# Side-chain replacements in a minibinder against a PadR family regulator

The target is a PadR family transcriptional regulator from Paludibaculum: MPPQNSAQTALDLLILTLLDRRGPLHGYAIANFIEDLSDEALKVEEGSLYPALHRMEEKGWVAAEWTITGSKRRARQYSITHGGQSQLSAETQRWAGFSLGVARVLQQA

The starting binder has 81 residues: SREEAAAEVVSLFVNGRAEEGAALARRVVRERARDPEELEEALGNAAIFLDELEEAVREGDTEEIAKLRKGFVRLLRSLPN

The two are predicted to dock like this:
């Protein structure tokens, strides 16, 4: 698995965390937060964000709606649902287990 | 390149040519989207960027302008072309 899949492996966790803590966001803002908050350590792979958002919408973890910008253009805004909050808890626990396992190998290798 | 397009859009706004910059941003987005639904969402994201860029330029917020330039590169990267 290439190292860049670690960003993709955690993409659902990152999206749900952002929507939970910052409220509704457009995909533009989601991508920016992931890369800015990680100080560019994480990259969202080309063409991966919107398929992930669509998949999460199909699963009922996020909802999308059209909003009106100041320039009268419609923009799609995503929000976390109740199902998304349950999934966020599951993804958080999975990541904690993963992170602990990696740390143990690195310490004992 | 995506970086060149973003730099040109920002340069146009900084130099008082915001309408030309907005037209360029929309044109670059149209060139990279492949279907109508993707295009509509991408144009909406571009509009958010353009609104924020206009405000950052008006306020002289050079740190925000630099962040917004990077954000537009990411928007273009999110498209398939």
């Amino acid at each position: 698995m290439p190292p860049q899949n670690s960003a993709q492996t955690a993409l659902d966790l990152l999206i749900l965390t952002l929507l939970d803590r910052r409220g509704p966001l457009h995909g533009y803002a989601i991508a920016n937060f992931i890369e800015d908050l990680s100080d560019e350590a994480l990259k969202v792979e080309e063409g991966s964000l919107y398929p992930a958002l669509h998949r999460m919408e199909e699963k009922g973890w996020v909802a999308a709606e059209w909003t009106i910008t100041g320039s009268k253009r419609r923009a799609r805004q995503y929000s976390i649902t109740h199902g998304g909050q349950s999934q966020l808890s599951a993804e958080t626990q999975r990541w904690a287990g993963f992170s602990l396992g990696v740390a143990r190998v690195l310490q004992q290798a | 390149s995506r970086e060149e397009a973003a730099a040109e859009v920002v340069s146009l706004f900084v130099n008082g040519r915001a309408e030309e910059g907005a037209a360029l941003a929309r044109r670059v987005v149209r060139e990279r989207a492949r279907d109508p639904e993707e295009l509509e969402e991408a144009l909406g994201n571009a509009a958010i960027f353009l609104d924020e860029l206009e405000e950052a330029v008006r306020e002289g917020d050079t740190e925000e302008i630099a962040k917004l330039r990077k954000g537009f590169v990411r928007l273009l990267r999110s498209l398939p072309n």

Binder helix 3 lies across target Y28, Y50, W66 and Y78 and reaches the loop around target G70. Helix 4 faces an acidic patch formed by target E35, D36 and E40, along with target E46.

All structures and outcomes here are computed predictions, with no lab measurement behind them. Each candidate is compared with its parent, the best design so far.

## A47S and L68A

Binder A47 in helix 3 rests against target R73, while binder L68 in helix 4 grazes target Y28. Predicted affinity goes up, and this candidate becomes the parent. Both new residues keep the old contacts, which leaves the gain unexplained.

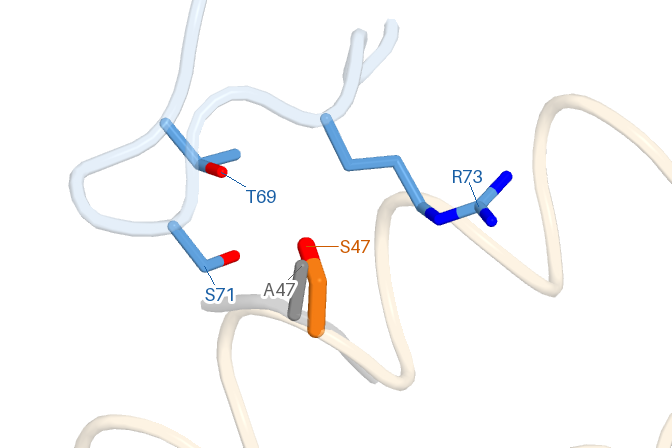
A47S beside target T69, S71 and R73, with the old side chain gray, the new one orange and target residues blue. In every panel, a dashed line is a polar contact in that particular model; the text follows the consensus of the predictions, so the two can differ.

## R2E and R26K

Binder R2 in helix 1 forms a salt bridge with target E46; binder R26 in helix 2 has no steady partner. With these replacements, modelled binding is looser. Neither new residue holds a target contact, and binder R77 loses its bridge to target E35. Reversing the charge near an acidic partner is the likelier cause.

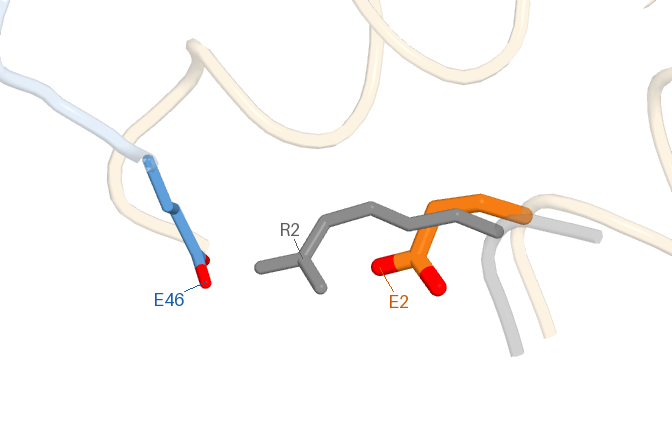
R2E with target E46.

## E40L and R77H

Binder E40 in helix 3 touches target W66 and pairs with target R74. Binder R77 in helix 4 bridges to target E35 and lies against target E46. This pair worsens predicted binding. The leucine still touches target W66 and the histidine hydrogen-bonds to target E46, but that apparently cannot make up for the lost salt bridges.

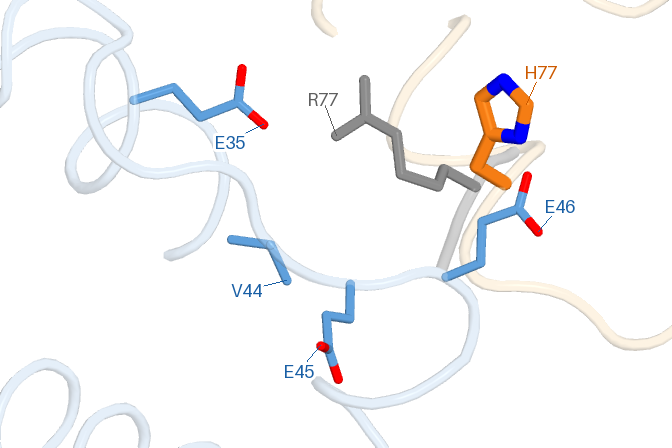
R77H with target E35, V44, E45 and E46.

## N45T and R77A

Binder N45 in helix 3 hydrogen-bonds to target Y50 and the backbone of target Y28; binder R77 pairs with target E35. The candidate is predicted to be a far weaker binder than the parent. It has no reliable placement, so one can only infer that branched threonine fits poorly, that the missing charge matters, or both.

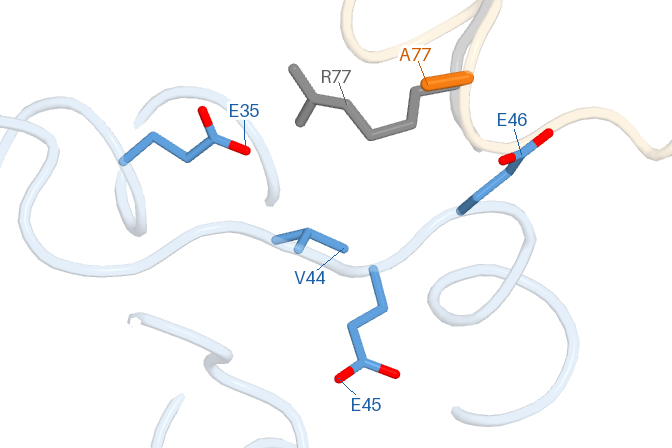
R77A laid onto the parent's pose, with target E35, V44, E45 and E46.

## R77F and L79K

Binder R77 bridges to target E35, and binder L79, in the terminal loop, brushes target E46 and G47. Predicted affinity drops sharply. The phenylalanine settles against target E46 and Y50, while the lysine finds no steady partner. Binder R74 also loses its bridges to target D36 and E40, suggesting a weakened hold on the acidic patch.

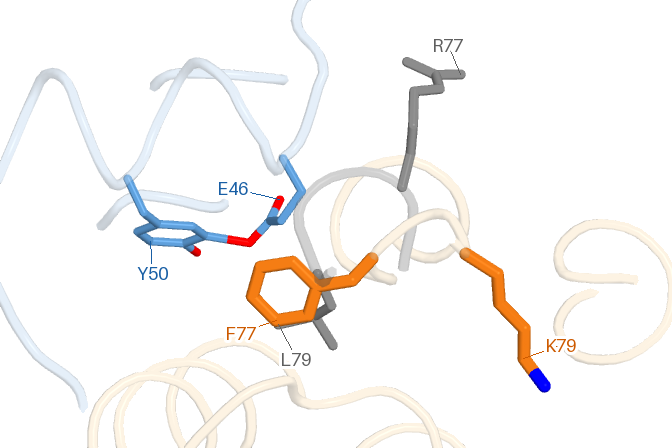
R77F and L79K with target E46 and Y50, the old binder laid onto the new pose.

## R74F and R77Y

Binder R74 in helix 4 hydrogen-bonds to target N32 and bridges to target E35, D36 and E40; binder R77 shares target E35. With both replaced, the binder is expected to hold far more loosely. The phenylalanine meets target A31 and V44, and the tyrosine meets target E46. Neutral rings probably cannot substitute for charge pairing here.

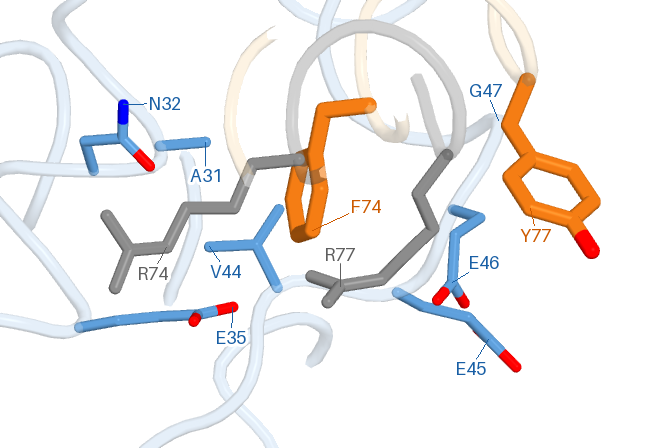
R74F and R77Y with target residues including A31, E35, V44 and E46.

## E40D and E52W

In helix 3, binder E40 contacts target W66 and R74, and binder E52 skims target Y28. These replacements greatly worsen computed binding. No dependable pose emerges. Aspartate's shorter reach or tryptophan's bulk could be responsible.

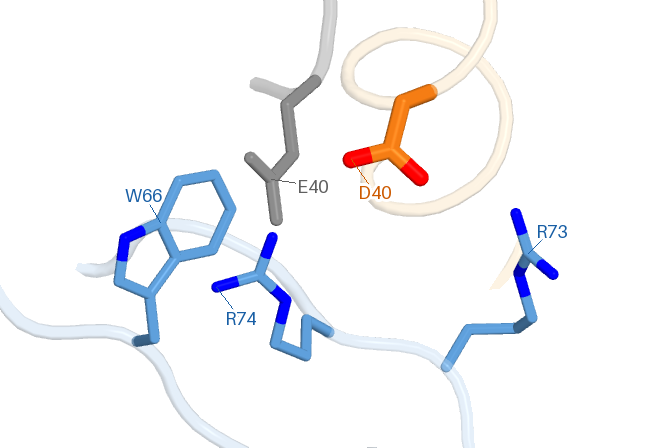
E40D with target W66, R73 and R74.

## E52D and K70Q

Binder E52 lightly touches target Y28, as binder K70 in helix 4 does target E40. The candidate is a weaker predicted binder than the parent. Those light contacts persist, but binder L75 comes off target Y28 and binder R77 loses its backbone hydrogen bond to target G47. Helix 4 may have shifted.

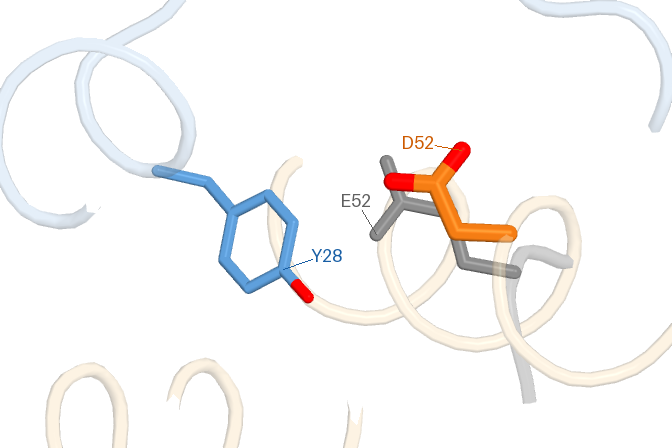
E52D with target Y28.

## E41N and L75V

Binder E41 in helix 3 nestles among target Y50, R76 and Y78, hydrogen-bonding to the last. Binder L75 in helix 4 leans on target Y28. Predicted affinity falls steeply. The pose is too uncertain to read, though both shorter side chains plausibly fall short of their partners.

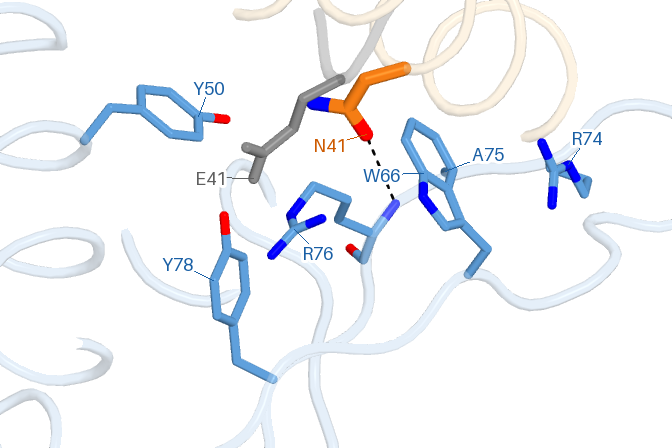
E41N with target residues including Y50, R76 and Y78.

## N45D and I48L

Binder N45 hydrogen-bonds to target Y50 and the target Y28 backbone. A turn along helix 3, binder I48 sits against target H26 and Y28. With this pair, modelled binding is tighter, and the candidate becomes the parent.

The aspartate keeps the hydrogen bonds and adds contact with target G27, while the leucine also reaches target T69 and A75. Binder E38 and A42 now meet target Y50. A carboxylate is a good acceptor for a backbone NH, and leucine may fit this surface better, but neither effect is isolated.

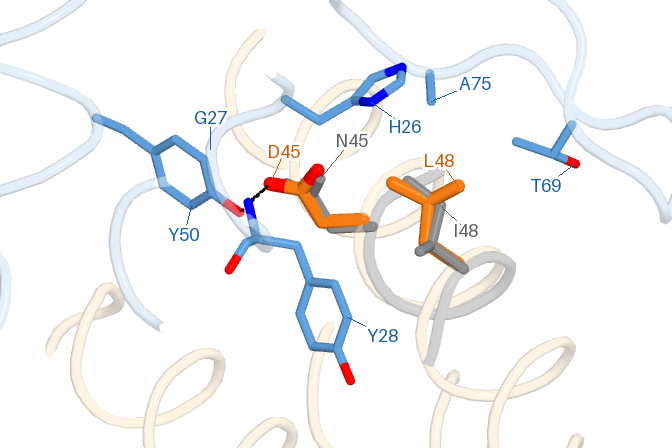
N45D and I48L with target H26, G27, Y28, Y50, T69 and A75.

## E41Q and D51P

Binder E41 now hydrogen-bonds to target H54 and Y78, and binder D51 in helix 3 to the backbone of target G70 and S71. This combination makes predicted binding much worse. The glutamine loses the bond to target H54, and the proline has no steady contact. Proline may also distort the helix.

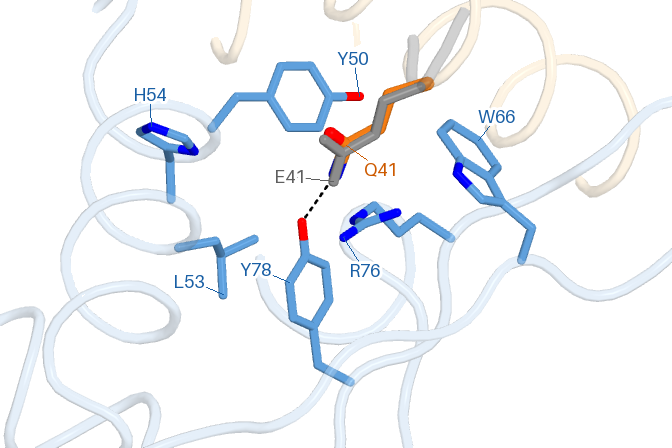
E41Q with target residues including Y50, H54, R76 and Y78.

## R26L and D51M

Binder R26 sits near the like charge of target R73, and binder D51 holds the backbone of target G70 and S71. The candidate is expected to bind far more weakly than the parent. It cannot be placed with confidence. Methionine is a poor hydrogen-bond acceptor, which may contribute.

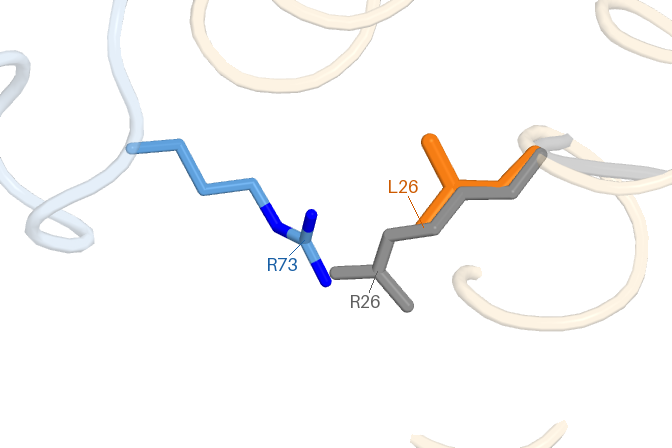
R26L laid onto the parent's pose, with target R73.

## E38K and D45N

Binder E38 in helix 3 touches target Y50, and binder D45 engages target G27, Y28 and Y50. Predicted affinity goes down a long way. The restored asparagine keeps the hydrogen bonds but loses target G27. The lysine has no steady partner, and binder A42 and L79 leave target Y50, so poorer packing around that ring is a plausible cause.

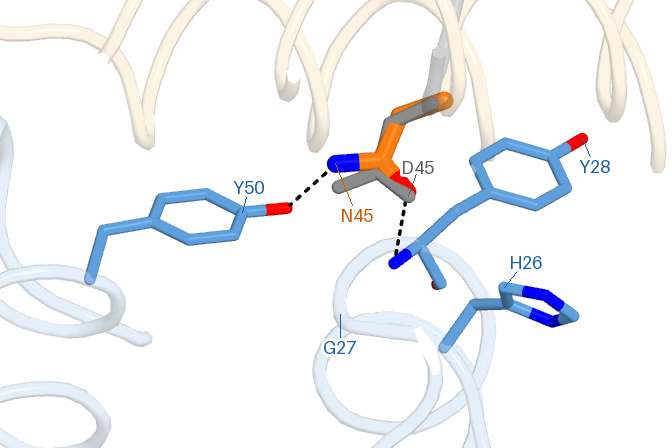
D45N with target H26, G27, Y28 and Y50.

## L48H and D51N

Binder L48 fits among target H26, Y28, T69 and A75, while binder D51 bonds to target G70 and S71. After these replacements, computed binding is looser. The histidine gains a hydrogen bond to target H26 but loses target T69, and the asparagine only grazes the loop. A slacker grip on this region probably contributes.

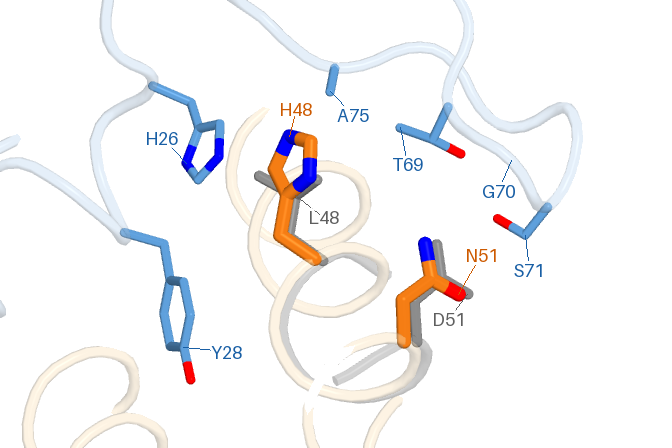
L48H and D51N with target H26, Y28, T69, G70, S71 and A75.

## G71E and F72Y

Binder G71 and F72 in helix 4 both skim target Y28, and the glycine also brushes target N32. This pair worsens predicted binding. The glutamate hydrogen-bonds to target Y28 but lands near target D36, and the tyrosine has no steady contact. Charge repulsion may outweigh the added bond.

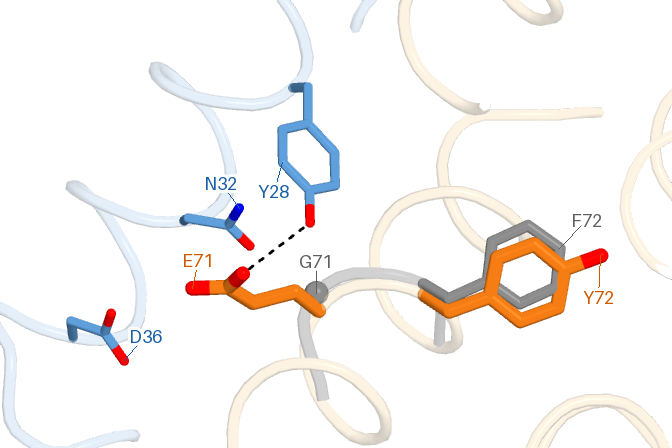
G71E and F72Y with target Y28, N32 and D36.

## S78K and N81Q

Binder S78 ends helix 4 against target L49 and Y50; terminal binder N81 has a backbone hydrogen bond with target E46. The candidate is a much weaker predicted binder than the parent. The lysine keeps its neighbours and bonds to the target G27 backbone, while the glutamine disengages. Crowding is possible, but the contacts hardly explain so large a drop.

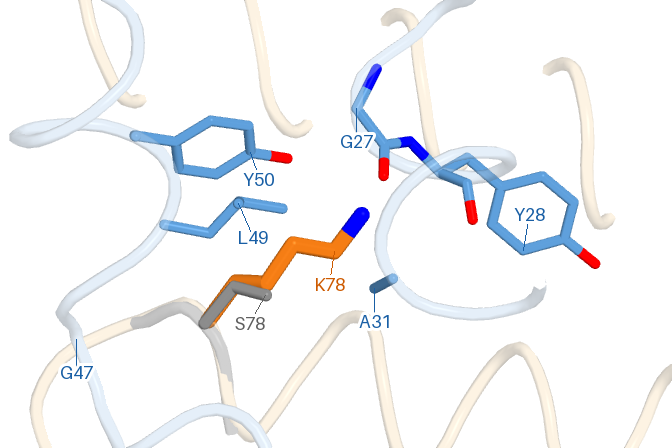
S78K with target residues including G27, L49 and Y50.

## R26V and D51E

Binder R26 lies near target R73, and binder D51 bonds to the backbone of target G70 and S71. Predicted affinity declines sharply. The glutamate keeps those bonds and the valine has no steady contact. Binder D45 loses target G27, and binder N81 its bond to target E46. The longer acid may displace the binder, or the arginine may matter in ways its contacts do not show.

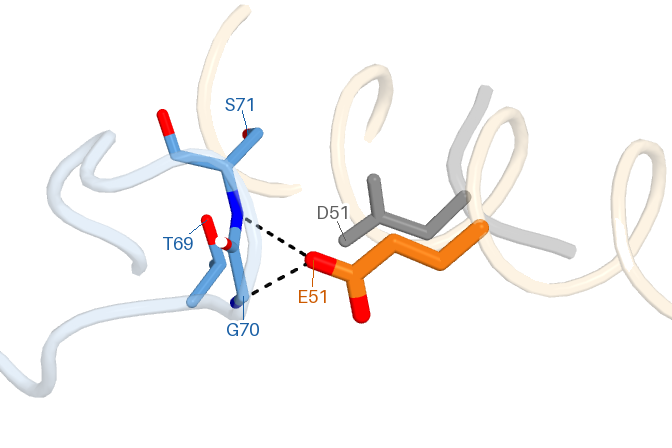
D51E with target T69, G70 and S71.

## D51S and R74F

Binder D51 holds target G70 and S71, while binder R74 pairs with target E35, D36 and E40. With both replaced, the binder is modelled to hold more loosely. The serine lets go of the loop, and the phenylalanine lies against target A31, I34 and E35. The new packing apparently does not repay the lost polar interactions.

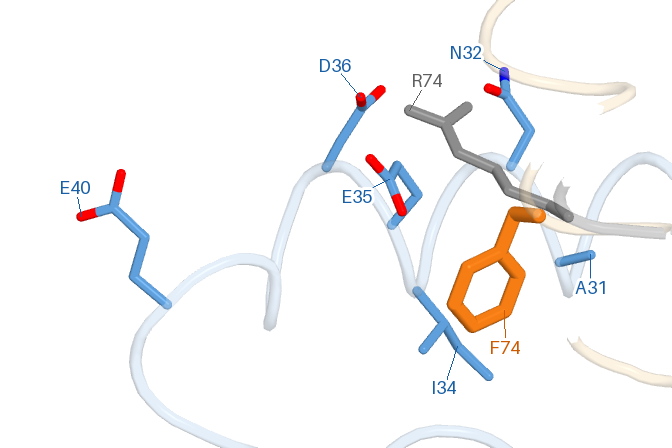
R74F with target A31, N32, I34, E35, D36 and E40.

## What the target wants from a binder

The best design carries A47S, L68A, N45D and I48L: SREEAAAEVVSLFVNGRAEEGAALARRVVRERARDPEELEEALGDASLFLDELEEAVREGDTEEIAKARKGFVRLLRSLPN

Its interface is confidently modelled, and its predicted binding is far better than that of the starting design.

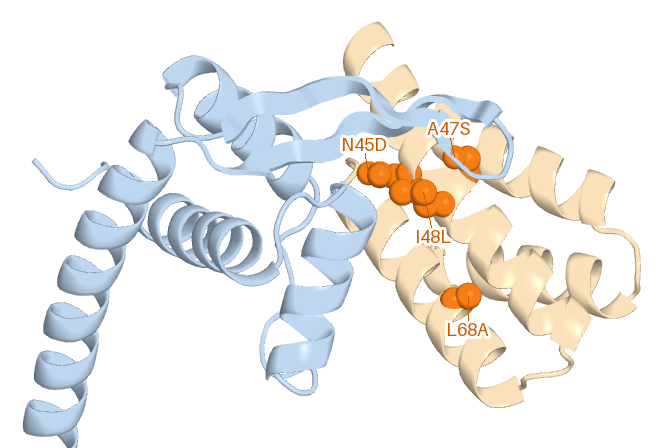
The final complex, with the target pale blue, the binder pale orange and side chains that differ from the start as orange spheres.

Because replacements come in pairs, preferences at single positions are inferences. On binder helix 3, the predictions favor D45 together with L48: a short acid against target Y50 and the target Y28 backbone, and an aliphatic side chain among target H26, Y28, T69 and A75. They also favor keeping binder E40 against target W66 and R74, binder E41 within reach of target H54 and Y78, and binder D51 at the target G70 loop. Every candidate replacing that last aspartate fares worse, even with glutamate.

On helix 4, the predictions favor arginines at binder positions 74 and 77, facing the acidic patch, and small residues at 71 and 78. They argue against trading those arginines for aromatic rings, placing acids near target D36 or E46, and disturbing the packing around target Y50. An extra hydrogen bond is no guarantee of better predicted binding when nearby charge pairing or fit suffers.